A nanobody against integration host factor subunit beta

The nanobody covered a largely helical surface of integration host factor subunit beta from Myxococcia, together with a neighbouring strand. Small and hydrophobic side chains lined this surface, with acidic ones along its border.

Target sequence: MKKADLVDSVARQHNFARPQVETIVDATLEAVAAAMEQGERIDFRGFGAFLVKEAKARTARNPRTGEAITIDAKRVPTFRPGKELKDRINKPQSE

Starting nanobody: QVQLVESGGGLVQPGGSLRLSCAASGFTVPPPIMAWFRQAPGKEREGVSWLLISRNKGTYVDSVKDRFTISRHNANNTVYLQMNMLKPEDTAIYYCAAYTFPVIGGSLIMTVYWGQGTQVTVSS

Here is the predicted structure of the unmutated complex.
Amino acid sequence: MKKADLVDSVARQHNFARPQVETIVDATLEAVAAAMEQGERIDFRGFGAFLVKEAKARTARNPRTGEAITIDAKRVPTFRPGKELKDRINKPQSE
Amino acid sequence: QVQLVESGGGLVQPGGSLRLSCAASGFTVPPPIMAWFRQAPGKEREGVSWLLISRNKGTYVDSVKDRFTISRHNANNTVYLQMNMLKPEDTAIYYCAAYTFPVIGGSLIMTVYWGQGTQVTVSS
Repeated sequence: MKKADLVDSVARQHNFARPQVETIVDATLEAVAAAMEQGERIDFRGFGAFLVKEAKARTARNPRTGEAITIDAKRVPTFRPGKELKDRINKPQSE
Repeated sequence: QVQLVESGGGLVQPGGSLRLSCAASGFTVPPPIMAWFRQAPGKEREGVSWLLISRNKGTYVDSVKDRFTISRHNANNTVYLQMNMLKPEDTAIYYCAAYTFPVIGGSLIMTVYWGQGTQVTVSS
């Protein structure tokens, strides 16, 4: 499923103009990215949170060669699913 | 104080053209989306066009596609709607709208601001 398919579905399901939905979806994703760049946490109630974590630089060994390697520090974009979303995904299926 | 001020409306004959302007002021962060809506007598307000500012990308409802163009002037934060090949059914009050996405208490919220409207009348 691509973004365009999601936009089509939302517009049809709610009887919104497709160009409005497309523009809002694009702007929302840009707003989330911009907030994460600034290190802000964004919560979507009933869904989850987007945040940035820090992974410190460290030294490890290549498991194949045994050579020492450096793993650089980095900022890691992260999604933390909320309870409601986890429950929905793990809901028993019956047929 | 957030203000959206529309101008450029008026009376025009069918087939004619008008250019609407929307001057936006009072925003601490530029709105990500500027838009035009319209409301004809006895009808609900309907969306016409949306501009995603970051990409200078305009979108349009089918009824105005290829006749209307949304654009902006970077220097003065003014958004335009160029309306060509106007028809009587385009007669409406045209409203400028600005969509903002503030983060309040850690939540991303969409807030929409509206102008007062400008009348466009297409009549022979």

Each chain is numbered sequentially, without an antibody numbering scheme. Every structure and binding outcome here was computed, and nothing was measured. A script chose the substitutions, and each mutant was built from and compared with the reference, meaning the best design up to that point. All substitutions were in the binder.

1. F101T replaced a CDR3 phenylalanine that rested against the target's I24 and A27. Honestly, the mutant looked like a wash in the prediction, and it was not kept. Threonine made no lasting contact, and the binder's S54 lost its hydrogen bond to target E30. These losses do not explain the unchanged outcome, though they suggest the phenylalanine contributed little.

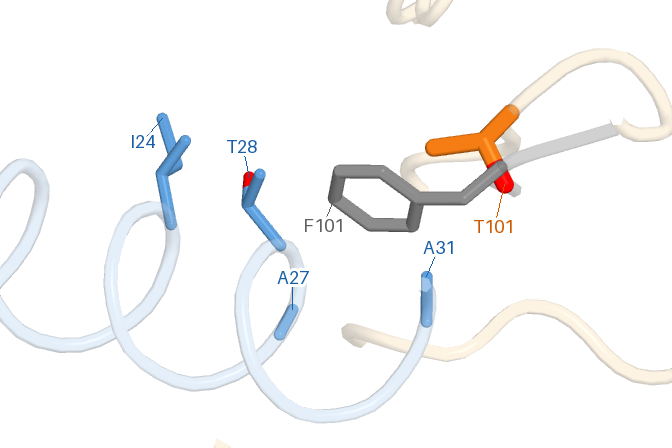
F101T near target I24, A27, T28 and A31, with the old side chain gray, the new one orange and target residues blue. Throughout, dashed lines are the polar contacts of just the one model drawn; a bond that most other predictions lack is treated as absent in the text.

2. L52N+T59I+F101Y changed two CDR2 residues and the same phenylalanine. L52 had touched target A27, while T59 lay against target P19 and hydrogen-bonded to its backbone and to T23. The prediction was a far less potent binder, so the reference stayed. No reliable bound arrangement emerged. Isoleucine lacks threonine's hydroxyl and asparagine is a poor partner for alanine, but no single substitution could be blamed.

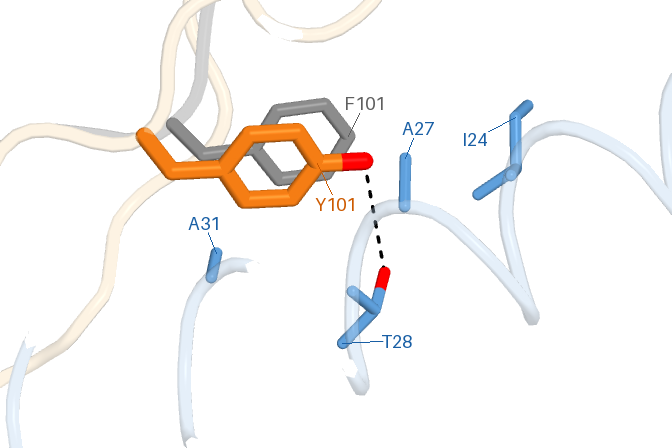
F101Y with target I24, A27, T28 and A31.

3. S107D altered a CDR3 serine that only grazed target D43. What it produced was essentially unaltered predicted binding, and it was set aside. The aspartate also just brushed D43, probably too loosely for the two negative charges to matter.

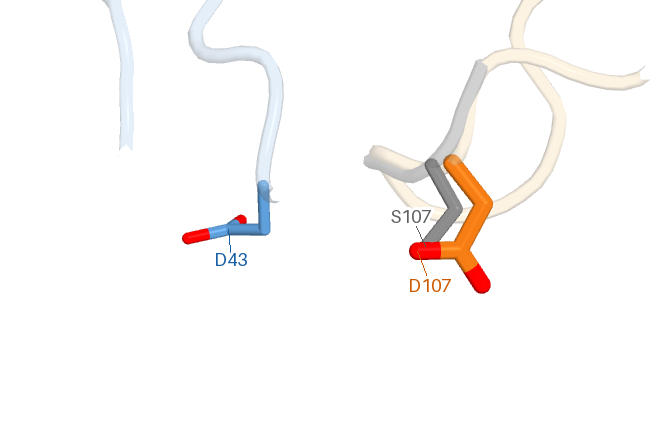
S107D beside target D43.

4. V103I enlarged a CDR3 valine that had no consistent contact with the target. Relative to the reference, the modelled interaction was neither stronger nor weaker, and valine stayed. Isoleucine did reach I42 on the target's strand, but this hydrophobic contact was apparently too peripheral to count.

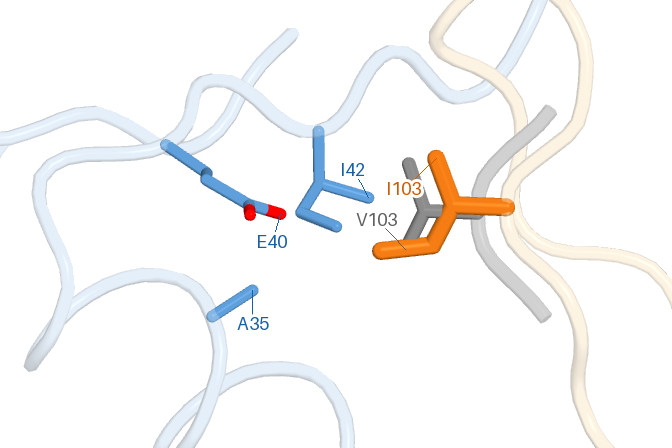
V103I with target A35, E40 and I42.

5. I33V+F101W shortened a CDR1 residue that lay against target T23, I24 and A27, and enlarged the phenylalanine beside I24 and A27. This mutant looked like an improvement in the prediction and became the reference. Valine touched only T23, while tryptophan spread across target I24, A27, T28 and A31 and hydrogen-bonded to T28. The binder's Y99 lost its hydrogen bond to target Q20. A broad ring with an NH donor plausibly suited this stretch of small side chains, although neither substitution was tested alone.

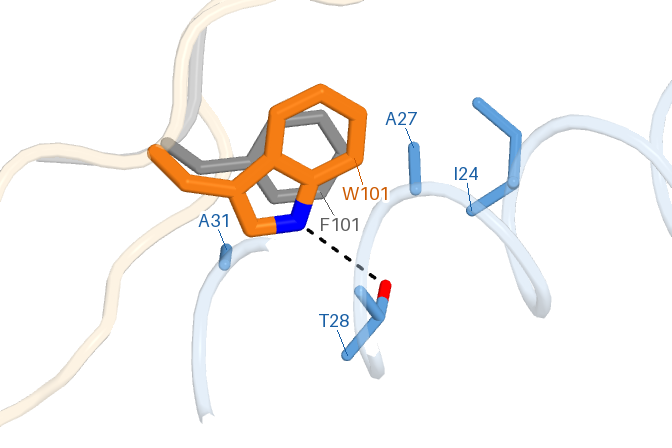
F101W with target I24, A27, T28 and A31.

6. G106A added a methyl group to a CDR3 glycine whose backbone hydrogen-bonded to that of target D43. The mutant was predicted to be about as potent as the reference and was not kept. Alanine only skimmed D43. Elsewhere, the binder's W101 lost its hold on target T28, S54 lost its bond to target E30, and K57 approached the target's like-charged K3. The binder's Y99 regained its bond to target Q20, perhaps offsetting part of the cost.

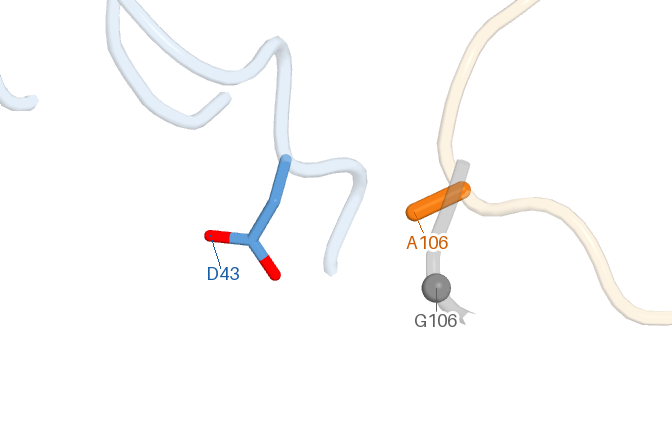
G106A near target D43, with the old binder laid onto the new pose.

7. K57R exchanged a CDR2 lysine that, in the reference, formed a salt bridge with target E22. What it produced was tighter predicted binding, and it was carried forward. Arginine paired with target D26 instead, one helical turn along. Because the charge was unchanged, the gain probably came from the reach and hydrogen-bonding geometry of the guanidinium group.

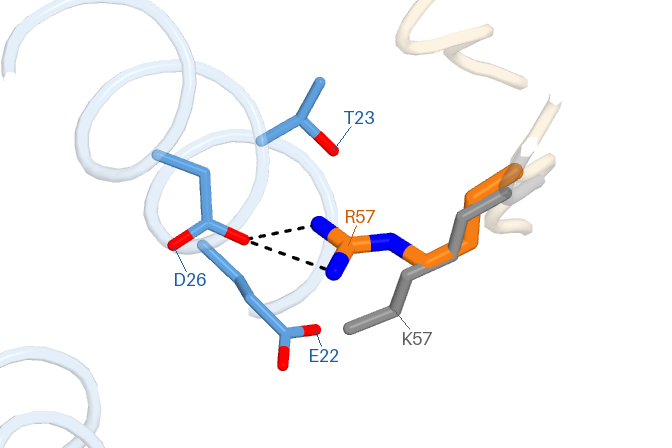
K57R with target E22, T23 and D26.

8. V33L+L52F+Y99A changed a residue in each CDR, which had touched target T23, A27 and I24, respectively. Relative to the reference, the computed interaction was far weaker, and the mutant was dropped. It could not be placed reliably on the target. Two larger side chains may have crowded the helix while removal of the tyrosine ring uncovered I24, but these effects could not be separated.

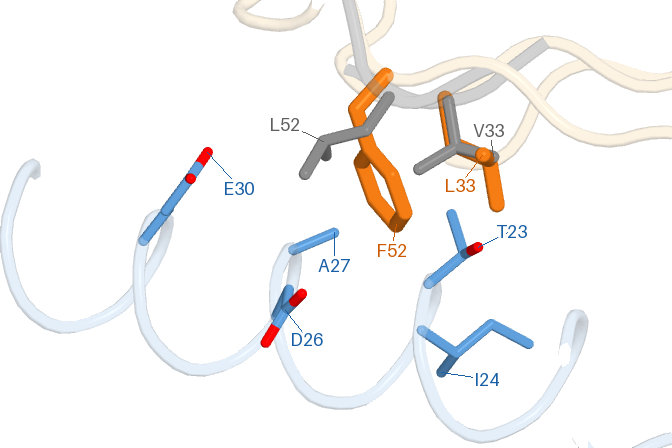
L52F and V33L near target T23, I24, D26, A27 and E30, with the mutant laid onto the earlier design's pose.

9. G106A was tried on the reference that now carried R57, where the glycine still shared a backbone hydrogen bond with target D43. Honestly, this looked like a step backward in the model, and it was discarded. Alanine made only glancing contact with D43, and the binder's L108 left target A31. The loop may have shifted, but the earlier neutral result argued against a strict need for glycine.

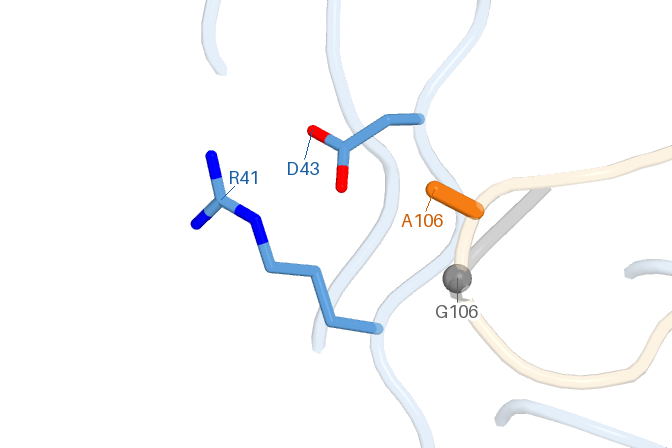
G106A with target R41 and D43.

10. P32K replaced a CDR1 proline that had no stable contact with the target. The prediction was a more potent binder, which became the reference. Lysine lay along target E30 and A31, and the binder's V103 came into contact with target E40. The long side chain probably helped by covering more of the helix. Its charge may also have suited the acidic surroundings, although no salt bridge was seen.

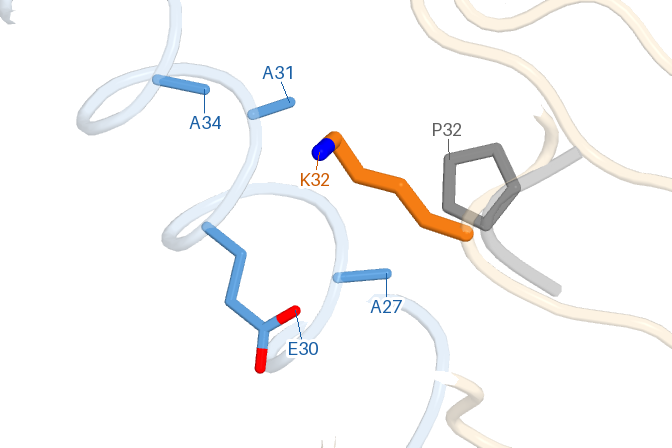
P32K with target A27, E30, A31 and A34.

11. L51F+S54N+L108N involved two CDR2 residues and one in CDR3. L51 had grazed target T23, S54 hydrogen-bonded to target E30, and L108 nestled against target A31, V32 and F44. What the combination produced was much weaker predicted binding, and it was rejected. No dependable complex emerged. A polar amide facing that hydrophobic patch was a plausible cause, though either CDR2 substitution could have contributed.

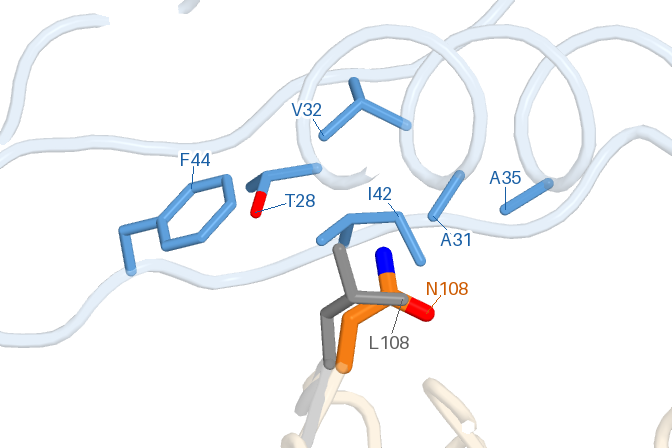
L108N near target T28, A31, V32, A35, I42 and F44, with the mutant laid onto the earlier design's pose.

12. V33H+W50Y+G106Y altered the valine against target T23, the CDR2 tryptophan covering target P19, Q20 and T23, and the glycine bonded to target D43. Relative to the reference, the interaction was predicted to be far weaker, so none was kept. The binding mode became uncertain. Rings may have been too bulky at binder positions 33 and 106, and tyrosine may have covered less than tryptophan.

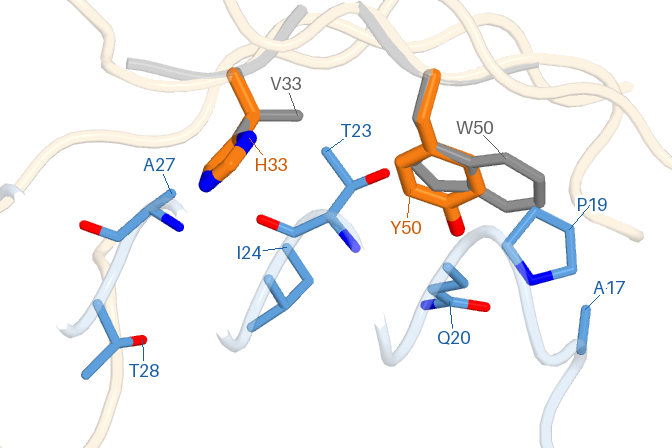
W50Y and V33H near target A17, P19, Q20, T23, I24, A27 and T28, with the mutant laid onto the earlier design's pose.

13. V33R+L51A+S54T changed the valine on target T23, the leucine that skimmed T23, and the serine bonded to target E30. This mutant looked like a large step backward in the prediction and was discarded. With no trustworthy model of the complex, the cause was unclear. A long, charged arginine may have fitted poorly in valine's space, but it was not tested alone.

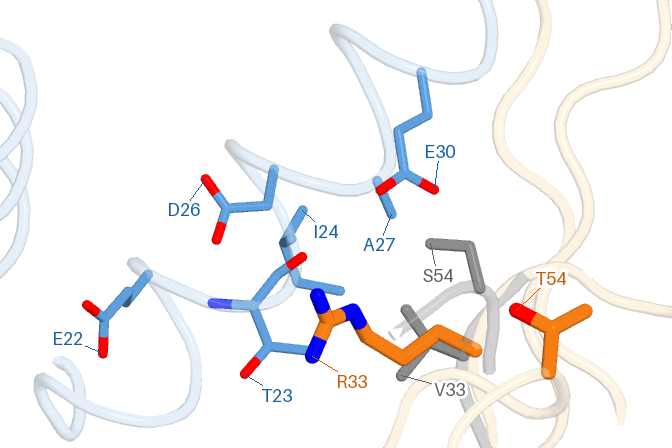
V33R and S54T near target E22, T23, I24, D26, A27 and E30, with the mutant laid onto the earlier design's pose.

14. G106A was tried on the reference that now included K32, with the glycine still bonded to target D43. It left the binder about equally potent in the prediction, and the reference stood. This time alanine preserved the backbone hydrogen bond. The methyl group therefore seemed tolerable in some settings, with no benefit of its own.

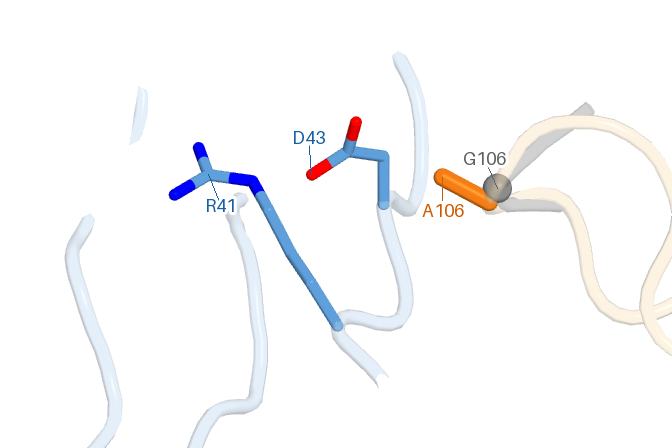
G106A beside target R41 and D43.

15. V33A+L108N trimmed the valine on target T23 and made the leucine on target A31, V32 and F44 polar. What it produced was weaker predicted binding, and it was not kept. Alanine only brushed target T23 and A27, and asparagine held no lasting contact. The binder's W101 left target I24, G106 lost its bond to target D43, and R57 neared the target's positive K3. Losing hydrophobic bulk at two sites probably loosened the wider interface.

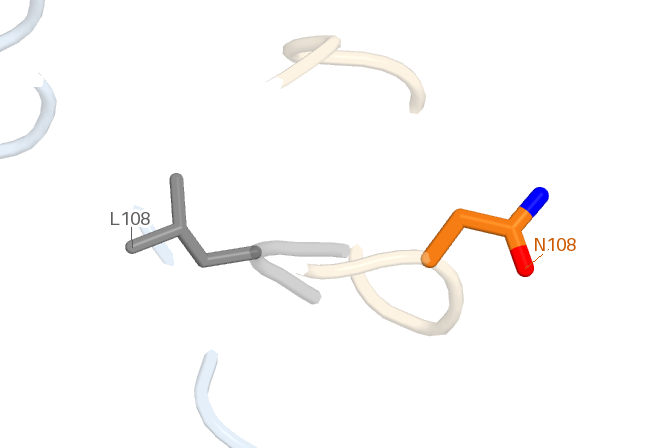
L108N, with the old binder laid onto the new pose and no target residue close enough to draw.

16. S107D was tried on the current reference, whose serine still only skimmed target D43. Relative to that reference, the modelled interaction was neither stronger nor weaker, and serine stayed. Aspartate again made marginal contact, supporting the view that this side chain mattered little.

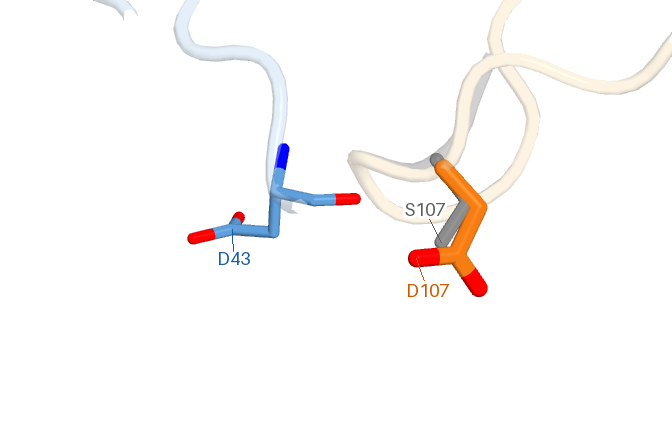
S107D next to target D43.

17. P102T+G106A+M110R changed three CDR3 residues. P102 had no persistent target contact, G106 bonded to the backbone of target D43, and M110 rested on target I24. Honestly, the mutant looked like an improvement in the prediction, and it became the reference. Threonine stayed clear of the target, alanine kept the backbone bond, arginine only grazed I24, and the binder's L108 lost touch with target V32. These contacts did not explain the gain. Since G106A alone had been neutral on this reference, the benefit probably required at least one of the other substitutions.

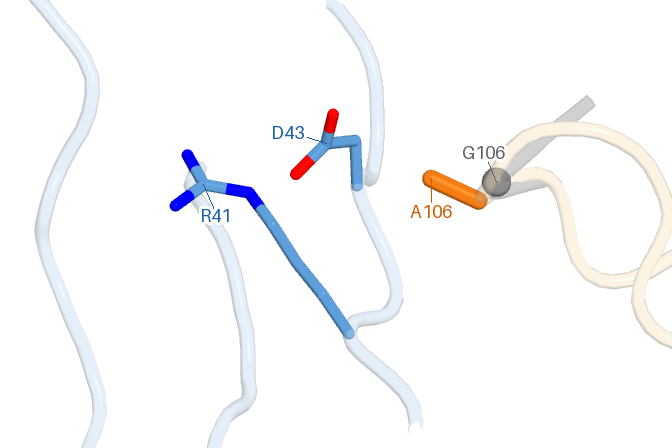
G106A with target R41 and D43.

That mutant was the best design overall, carrying P32K+I33V+K57R+F101W+P102T+G106A+M110R. It was predicted to bind far better than the starting nanobody, and its interface was modelled with confidence.

Final nanobody: QVQLVESGGGLVQPGGSLRLSCAASGFTVPPKVMAWFRQAPGKEREGVSWLLISRNRGTYVDSVKDRFTISRHNANNTVYLQMNMLKPEDTAIYYCAAYTWTVIGASLIRTVYWGQGTQVTVSS

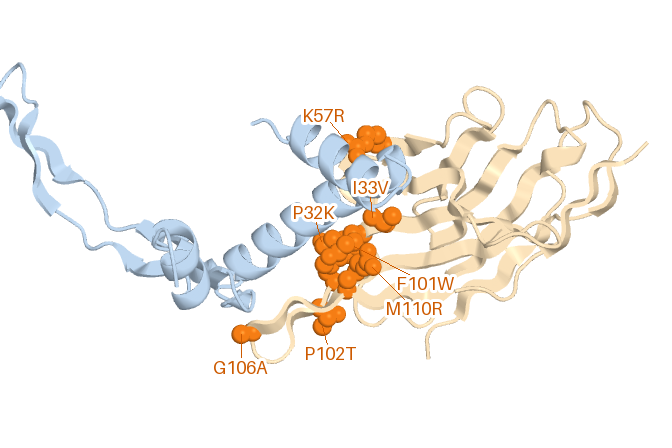
The whole final complex, with the target pale blue, the binder pale orange and side chains that differ from the start as orange spheres.

For this target, the predictions favored broad, close coverage of the helix from P19 to A31. The binder's W101 spanned target I24, A27, T28 and A31, and was favored together with a compact valine at position 33. Aromatic W50 and Y99 and aliphatic L52 and L108 completed the binder's hydrophobic cover, though none was tested singly.

Along the acidic border, the predictions favored arginine at binder position 57 to pair with target D26, and lysine at 32 to lie along the helix by A31. Small hydroxyl-bearing residues at binder positions 54 and 59 supplied hydrogen bonds to target E30 and T23. At the strand, glycine or alanine at binder position 106 allowed a backbone bond to target D43, while the substitutions at 103 and 107 made little difference.

The predictions disfavored combinations that put asparagine at binder position 108, put leucine, histidine, arginine or alanine at 33, or disturbed several established contacts together, although none of these results isolated a single cause. Added positive charge also needs careful placement, since the binder's R55 ended up near the target's like-charged K3.